The target is a 4Fe-4S cluster-binding domain-containing protein from Pseudomonadota: MKCYNCDVVLNDVPGEISLAFAIAGCQLGCRGCFWQSLQAASVYELSDELFVEKLMHVRDFISCVLFYGGEWQLTELVSKLKIAHEQGLKTCLYTGRQFISDKICQHLDFIKTGAYREDLGGLTSPITNQRLTSLVTGEDLTHLFQHVLPISGRRAV

The starting design is a 65-residue minibinder: NEKRELIREIKELAREALRLGRLTESDAEAFFEFFRAMESGESFKKAKEKAKELIKAFKELLAQQ

This is the structural model for those sequences.
Amino acid sequence: MKCYNCDVVLNDVPGEISLAFAIAGCQLGCRGCFWQSLQAASVYELSDELFVEKLMHVRDFISCVLFYGGEWQLTELVSKLKIAHEQGLKTCLYTGRQFISDKICQHLDFIKTGAYREDLGGLTSPITNQRLTSLVTGEDLTHLFQHVLPISGRRAV
Amino acid sequence: NEKRELIREIKELAREALRLGRLTESDAEAFFEFFRAMESGESFKKAKEKAKELIKAFKELLAQQ
Repeated sequence: MKCYNCDVVLNDVPGEISLAFAIAGCQLGCRGCFWQSLQAASVYELSDELFVEKLMHVRDFISCVLFYGGEWQLTELVSKLKIAHEQGLKTCLYTGRQFISDKICQHLDFIKTGAYREDLGGLTSPITNQRLTSLVTGEDLTHLFQHVLPISGRRAV
Repeated sequence: NEKRELIREIKELAREALRLGRLTESDAEAFFEFFRAMESGESFKKAKEKAKELIKAFKELLAQQ
């Protein structure tokens, strides 16, 4: 699977310190989406070996692995989600879809669903179409983004 | 080892502060400054003093409410 970058983020999975991977190849074409603005950006192949290398570099600082996309490459995504769980880390997927394969969901602790719509905004918008859900408890956690103090780095995804 | 224990303590304090909505922008910047220092291979002696200050600050965040 092709990757733009990875970064440690604090605001995208409630209560978690996440290593976030931005996966290339999204075909949804969402207007105003941050990743659409990266069309000219370099990508690299994110093999399981490279994924482990990046993960272990920051392992002691993080509690979660987050993927922005990648559900269109089910086998490669599931392999990495399993690796994260083997390391004792939580997992999260941000998808523009409303529903994804149960084969992926089995390995997720959290999921954000809903395409980015510029007129509705992202998870911090009171009128968002997006939802963040705990797949462990079934709880809708989207309300946690309504009351978060401003910390820099939230993206239109 | 002492390095891993300090990192683990900082991580868990930060997670708790995030869960409670108490982590400020300046506290987040301090966390990332420490993270970058450890990532670049800064001397553990210097990093240990920064870590202790960060732990104290985070414990105060958790205690103030």

The site combines a helical stretch of the target, His57 to Phe61, with Val8 on a strand and loop residues including Leu10, Glu16, Ile17, Ile62 and Ser63. The binder meets it with its first two helices. All structures and outcomes here are model-based predictions, untested by experiment.

We begin by changing phenylalanine 31 to arginine in the binder's second helix, where the ring rests on the target's Leu10 and Ile17. When this substitution is applied, contact with the target should weaken sharply. No reliable bound structure emerges, probably because a charge is poorly accommodated between hydrophobic side chains.

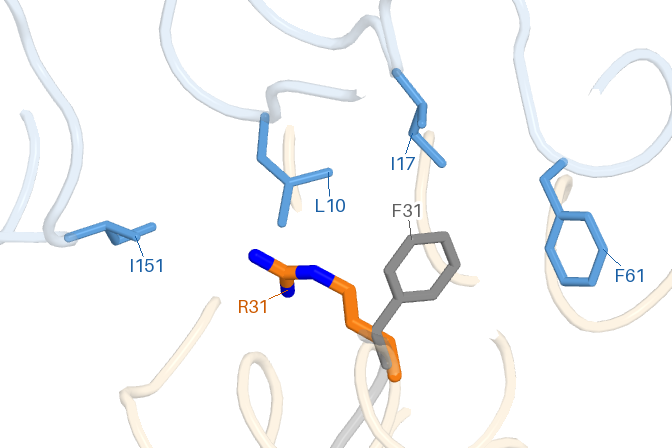
Phenylalanine 31 to arginine, overlaid on the earlier pose near target Leu10, Ile17 and Phe61, with the old side chain gray, the new one orange and target residues blue. Only one of the repeated predictions is pictured each time, with dashes for its possible hydrogen bonds; the discussion ignores those that don't recur across predictions.

In the first helix, Ile7 lies against the target's Asp60 and Phe61. With isoleucine 7 to glutamate, the binder may well bind far less avidly. The model cannot place it with confidence. Glutamate plausibly both removes hydrophobic cover from Phe61 and repels Asp60.

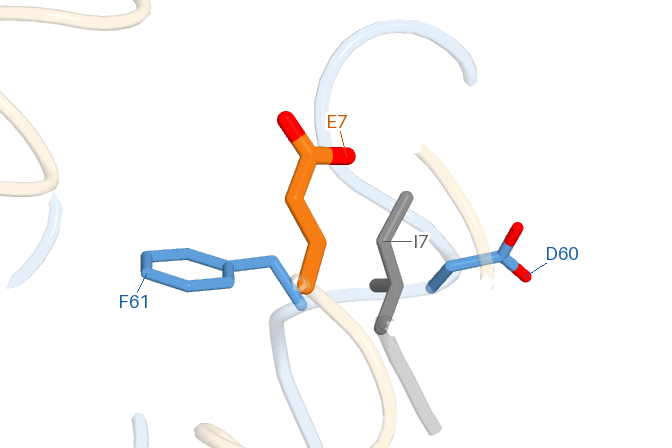
Isoleucine 7 to glutamate, beside target Asp60 and Phe61.

Further along that helix, Leu18 touches the target's Leu10. Scoring leucine 18 to arginine suggests much poorer binding. The docking becomes uncertain, likely because a charged group now intrudes on a nonpolar contact.

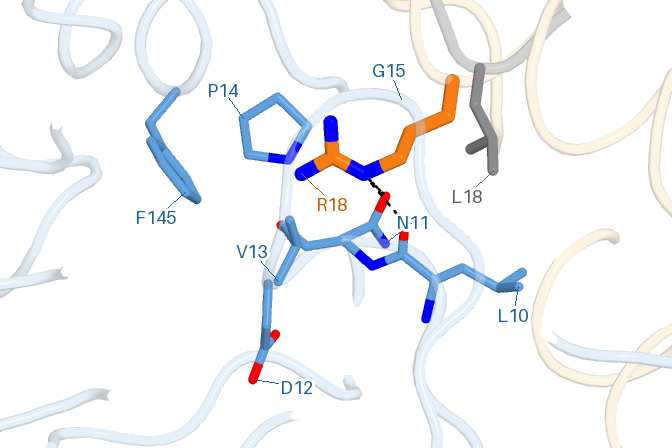
Leucine 18 to arginine, near target Leu10 and Asn11 through Gly15.

The next variant changes glycine 21 to alanine, in a binder loop that only grazes the target's Leu149. It is likely on par with the best design so far. The added methyl reaches the target's His147, but this peripheral contact seems to add little. The starting design remains our reference.

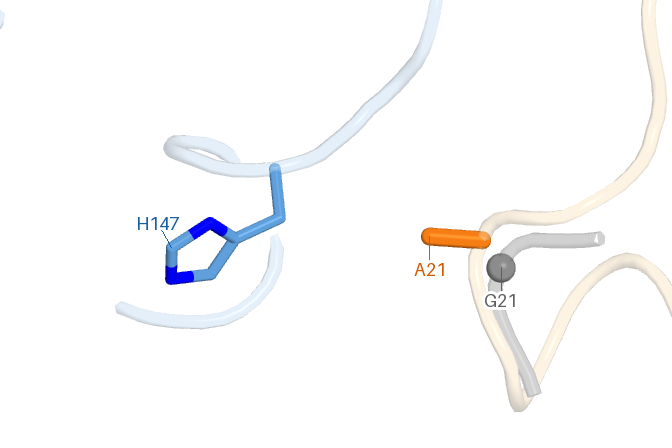
Glycine 21 to alanine, beside target His147.

Now consider lysine 11 to arginine. The lysine packs against the target's Phe61 and Ile62, hydrogen-bonds to the Ile62 backbone and sits near the like-charged Arg59. Under this substitution, predicted affinity goes up. Arginine retains those contacts and adds a hydrogen bond to the backbone of Asp60, while the binder's Arg8 gains a salt bridge to that aspartate. Arginine's broad guanidinium group can serve several acceptors at once, which may explain the gain. Arg11 is carried forward.

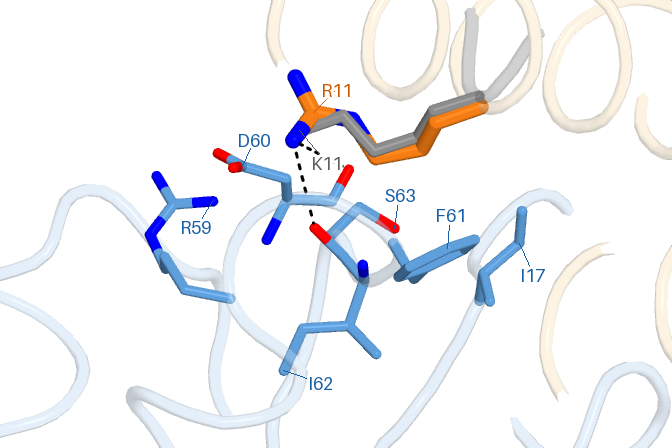
Lysine 11 to arginine, with target Ile17 and Arg59 through Ser63.

The binder's Phe35 spans the target's Val8, Val58 and Phe61. When we change phenylalanine 35 to histidine, contact with the target should weaken. Histidine still meets Val58 and Phe61 but loses Val8, suggesting that a smaller, more polar ring fills this space less well.

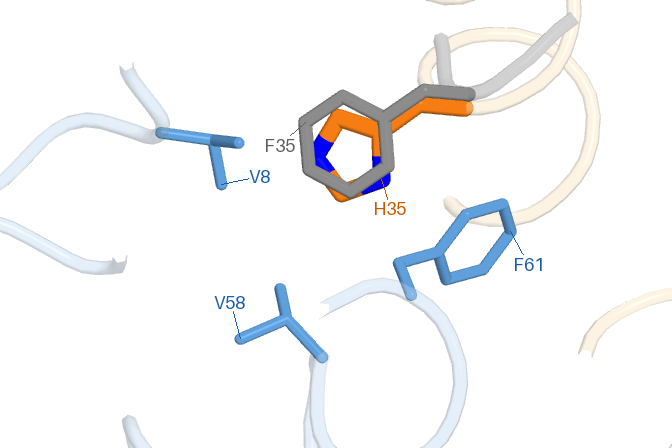
Phenylalanine 35 to histidine, among target Val8, Val58 and Phe61.

Two substitutions now come together, arginine 19 to asparagine and leucine 23 to glutamate. Arg19 brushes the target's Gly15, and Leu23 lightly touches its Leu10, Leu149 and Ile151. With this pair, the binder may well bind far less avidly. No dependable complex is found. A carboxylate among hydrophobic residues is a possible cause, but the two effects cannot be separated.

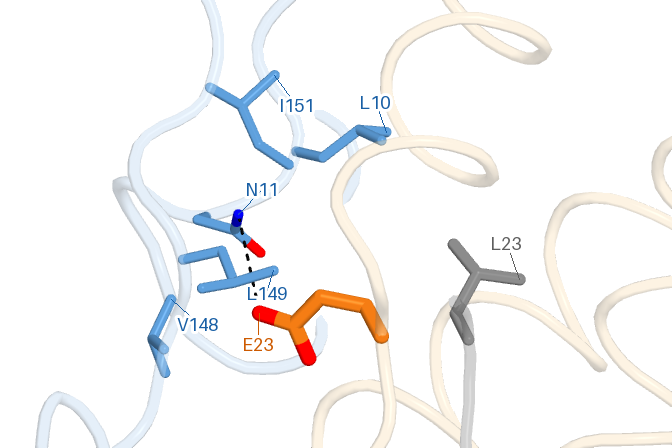
Leucine 23 to glutamate, near target Leu10, Leu149 and Ile151.

Another variant combines arginine 22 to leucine with phenylalanine 31 to tyrosine. Arg22 has no lasting target contact, while Phe31 now touches the target's Leu10, Ile17 and Phe61. Scoring the pair suggests poorer binding. Leu22 also stays clear of the target. Tyr31 keeps Ile17 and hydrogen-bonds to the Phe61 backbone, but no longer packs against Leu10 or Phe61. The hydrogen bond may not repay that loss, though Leu22 could also contribute.

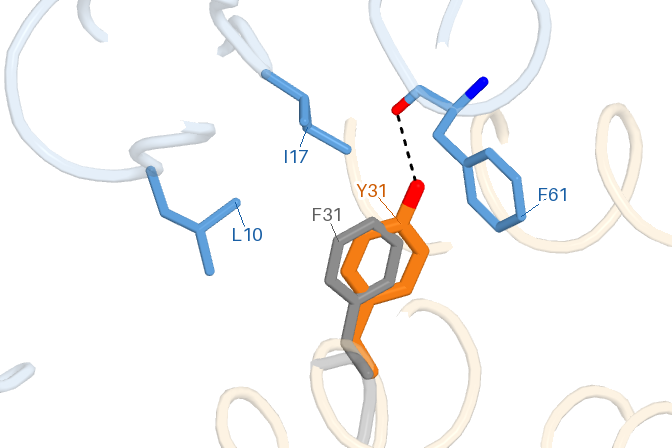
Phenylalanine 31 to tyrosine, with target Leu10, Ile17 and Phe61.

Next we pair alanine 14 to valine with glutamate 39 to glutamine. Ala14 hardly reaches the target's Ile17, and Glu39 leans on and hydrogen-bonds to its His57. The result is likely a better binder than the best design so far. Val14 now packs against Ile17, Gln39 preserves both interactions with His57, and the binder's Glu25 comes against the target's Ile151. Filling the gap beside Ile17 is an appealing explanation, but neither substitution is tested alone. Both are kept.

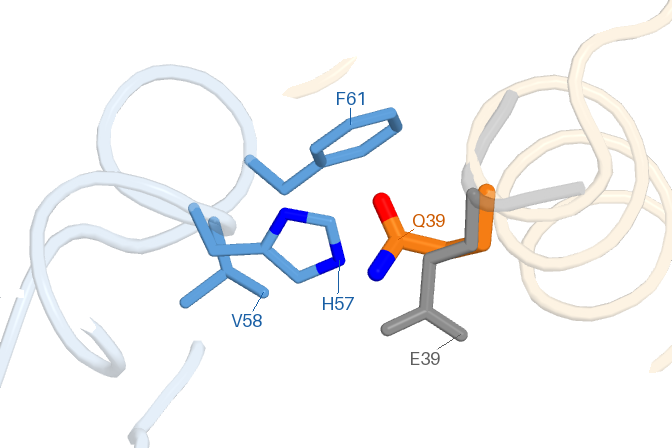
Glutamate 39 to glutamine, near target His57, Val58 and Phe61.

The binder's Arg15 forms a salt bridge with the target's Glu16, packs against Ile17 and Ser63, and hydrogen-bonds to Ser63, close to the positive Lys90. Under arginine 15 to threonine, predicted affinity goes down. Threonine touches the target's Gly15, Glu16 and Ile17 but forms neither polar link, and the binder's Arg8 loses its salt bridge to Asp60. A short, neutral side chain seems ill suited to this position.

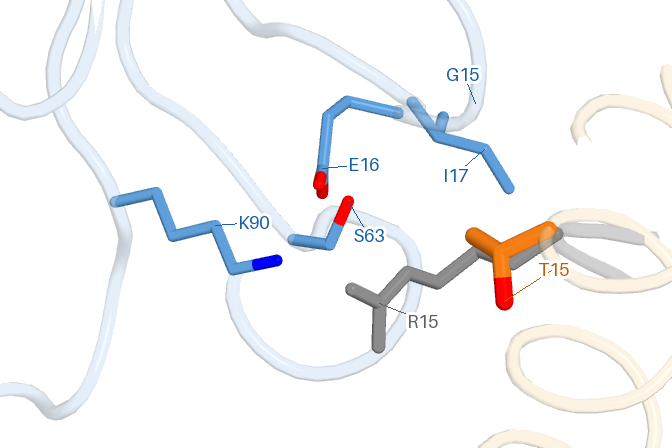
Arginine 15 to threonine, with target Glu16, Ile17, Ser63 and Lys90.

We then combine leucine 23 to isoleucine with phenylalanine 35 to leucine. Leu23 still skims the target's Leu10, Leu149 and Ile151, while Phe35 contacts its Val8, Val58, Phe61 and Val157. When both are applied, contact with the target should weaken greatly. The binding arrangement becomes uncertain even though both side chains remain hydrophobic. Shape may therefore matter too, although we cannot assign the loss to one position.

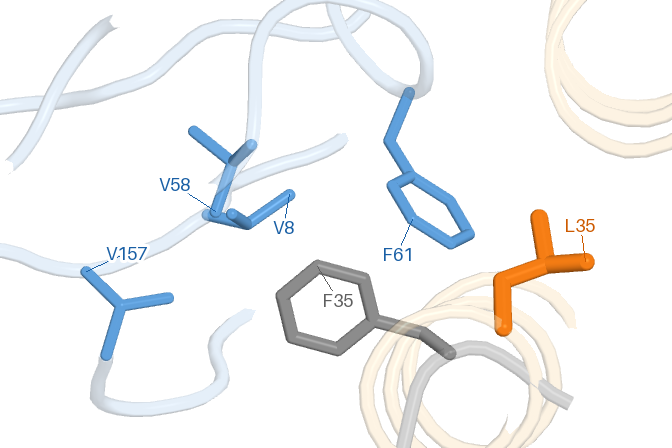
Phenylalanine 35 to leucine, overlaid on the earlier pose with target Val8, Val58, Phe61 and Val157.

The binder's Phe32 rests against the target's Val8, Leu10, Gly153 and Arg155. With phenylalanine 32 to proline, the binder may well bind much less avidly. The model settles on no trustworthy placement. Proline removes a large ring and lacks the backbone NH that a helix needs, so lost packing and a distorted helix are both plausible.

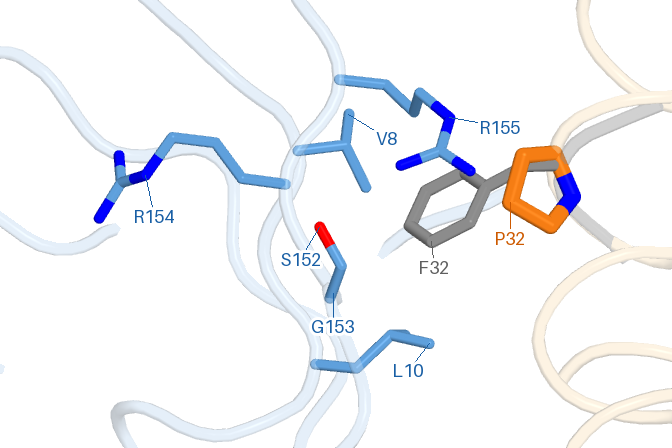
Phenylalanine 32 to proline, overlaid on the earlier pose near target Val8, Leu10, Gly153 and Arg155.

Phenylalanine 34 to tyrosine and methionine 38 to valine alter two binder residues that both touch the target's Phe61. Scoring them together suggests better binding. Both new side chains touch that same ring, so the contacts alone do not explain the gain or show which substitution supplies it. The pair is carried forward.

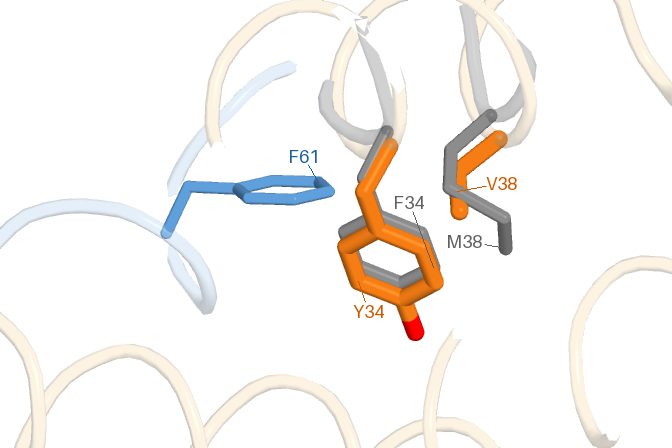
Phenylalanine 34 to tyrosine and methionine 38 to valine, beside target Phe61.

We return to the ring lying against the target's Leu10, Ile17 and Phe61, and change phenylalanine 31 to methionine. This is likely a far poorer binder than the best design so far. Methionine holds only Leu10. The binder's Tyr34 also loses the target's Phe61, and its Phe35 loses Val58. Taken with the arginine and tyrosine variants, this suggests that the pocket wants a rigid, wholly nonpolar ring, which may also brace neighboring contacts.

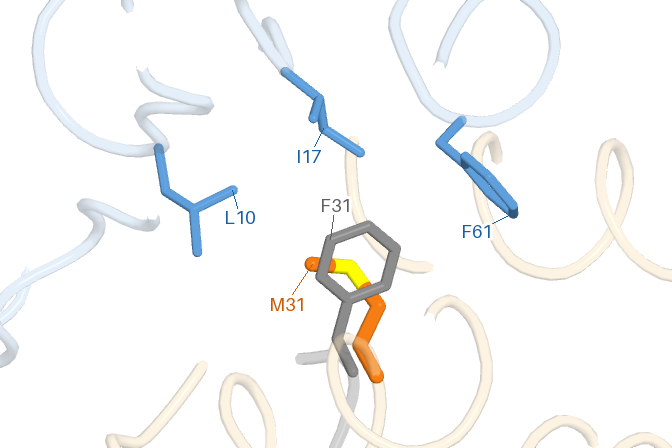
Phenylalanine 31 to methionine, with target Leu10, Ile17 and Phe61.

Now take arginine 15 to lysine with glutamate 29 to arginine. Arg15 engages the target's Glu16, Ile17 and Ser63, and Glu29 forms a salt bridge with its Arg155. Under these substitutions, predicted affinity holds about steady. Lysine keeps the Glu16 salt bridge and the packing but drops the hydrogen bond to Ser63, while Arg29 finds no stable partner. Unless the effects offset each other, the two lost bonds seem dispensable. The comparison with threonine suggests that length and positive charge are what position 15 needs. Neither substitution is kept.

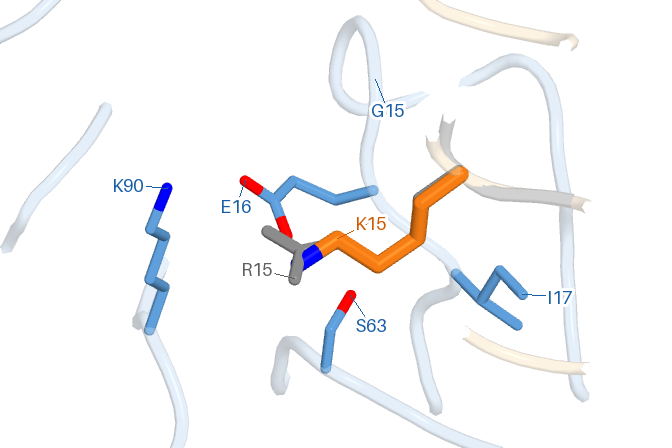
Arginine 15 to lysine, with target Glu16, Ile17, Ser63 and Lys90.

In the binder's third helix, Ala47 makes no consistent contact with the target. When we change alanine 47 to threonine, contact with the target should strengthen. Threonine also stays away from the interface, so the contacts offer no explanation, and an effect on the binder's own fold is only a guess. Thr47 is kept.

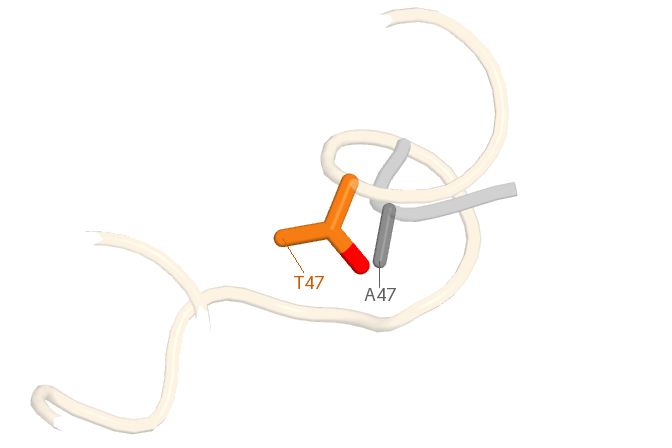
Alanine 47 to threonine, with no target residue near enough to be drawn.

That variant is the best overall. It carries Arg11, Val14, Tyr34, Val38, Gln39 and Thr47, and is predicted to bind far better than the starting design, through a confidently modelled interface.

Its sequence is: NEKRELIREIRELVREALRLGRLTESDAEAFFEYFRAVQSGESFKKTKEKAKELIKAFKELLAQQ

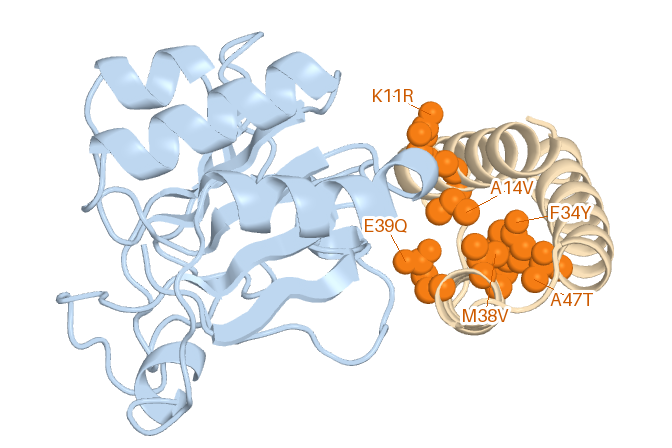
The final complex, with the target pale blue, the binder pale orange and side chains that differ from the start as orange spheres.

For this target, the predictions favor a closely fitted hydrophobic center. The binder's Phe31, Phe32 and Phe35 together cover the target's Val8, Leu10, Ile17, Val58 and Phe61, and no variant replacing one of them does as well. Binder positions 7 and 18 appear to need nonpolar side chains. Val14 against the target's Ile17, and Tyr34 and Val38 against its Phe61, complete the packing, though their individual contributions are unknown.

Around that center, the predictions favor long, positive side chains on the first helix: arginine at 11 for the target's backbone near Asp60, and arginine or probably lysine at 15 for its Glu16. The binder's Arg4 and Arg8 pair with the target's Asp60, while Gln39 hydrogen-bonds to its His57. The changes to avoid are charges on the hydrophobic patch, smaller or more polar replacements for the central phenylalanines, proline within the second helix and a short, neutral residue at 15. Leu23 is best left alone, since both variants that alter it fare much worse in prediction, although each carries a second substitution.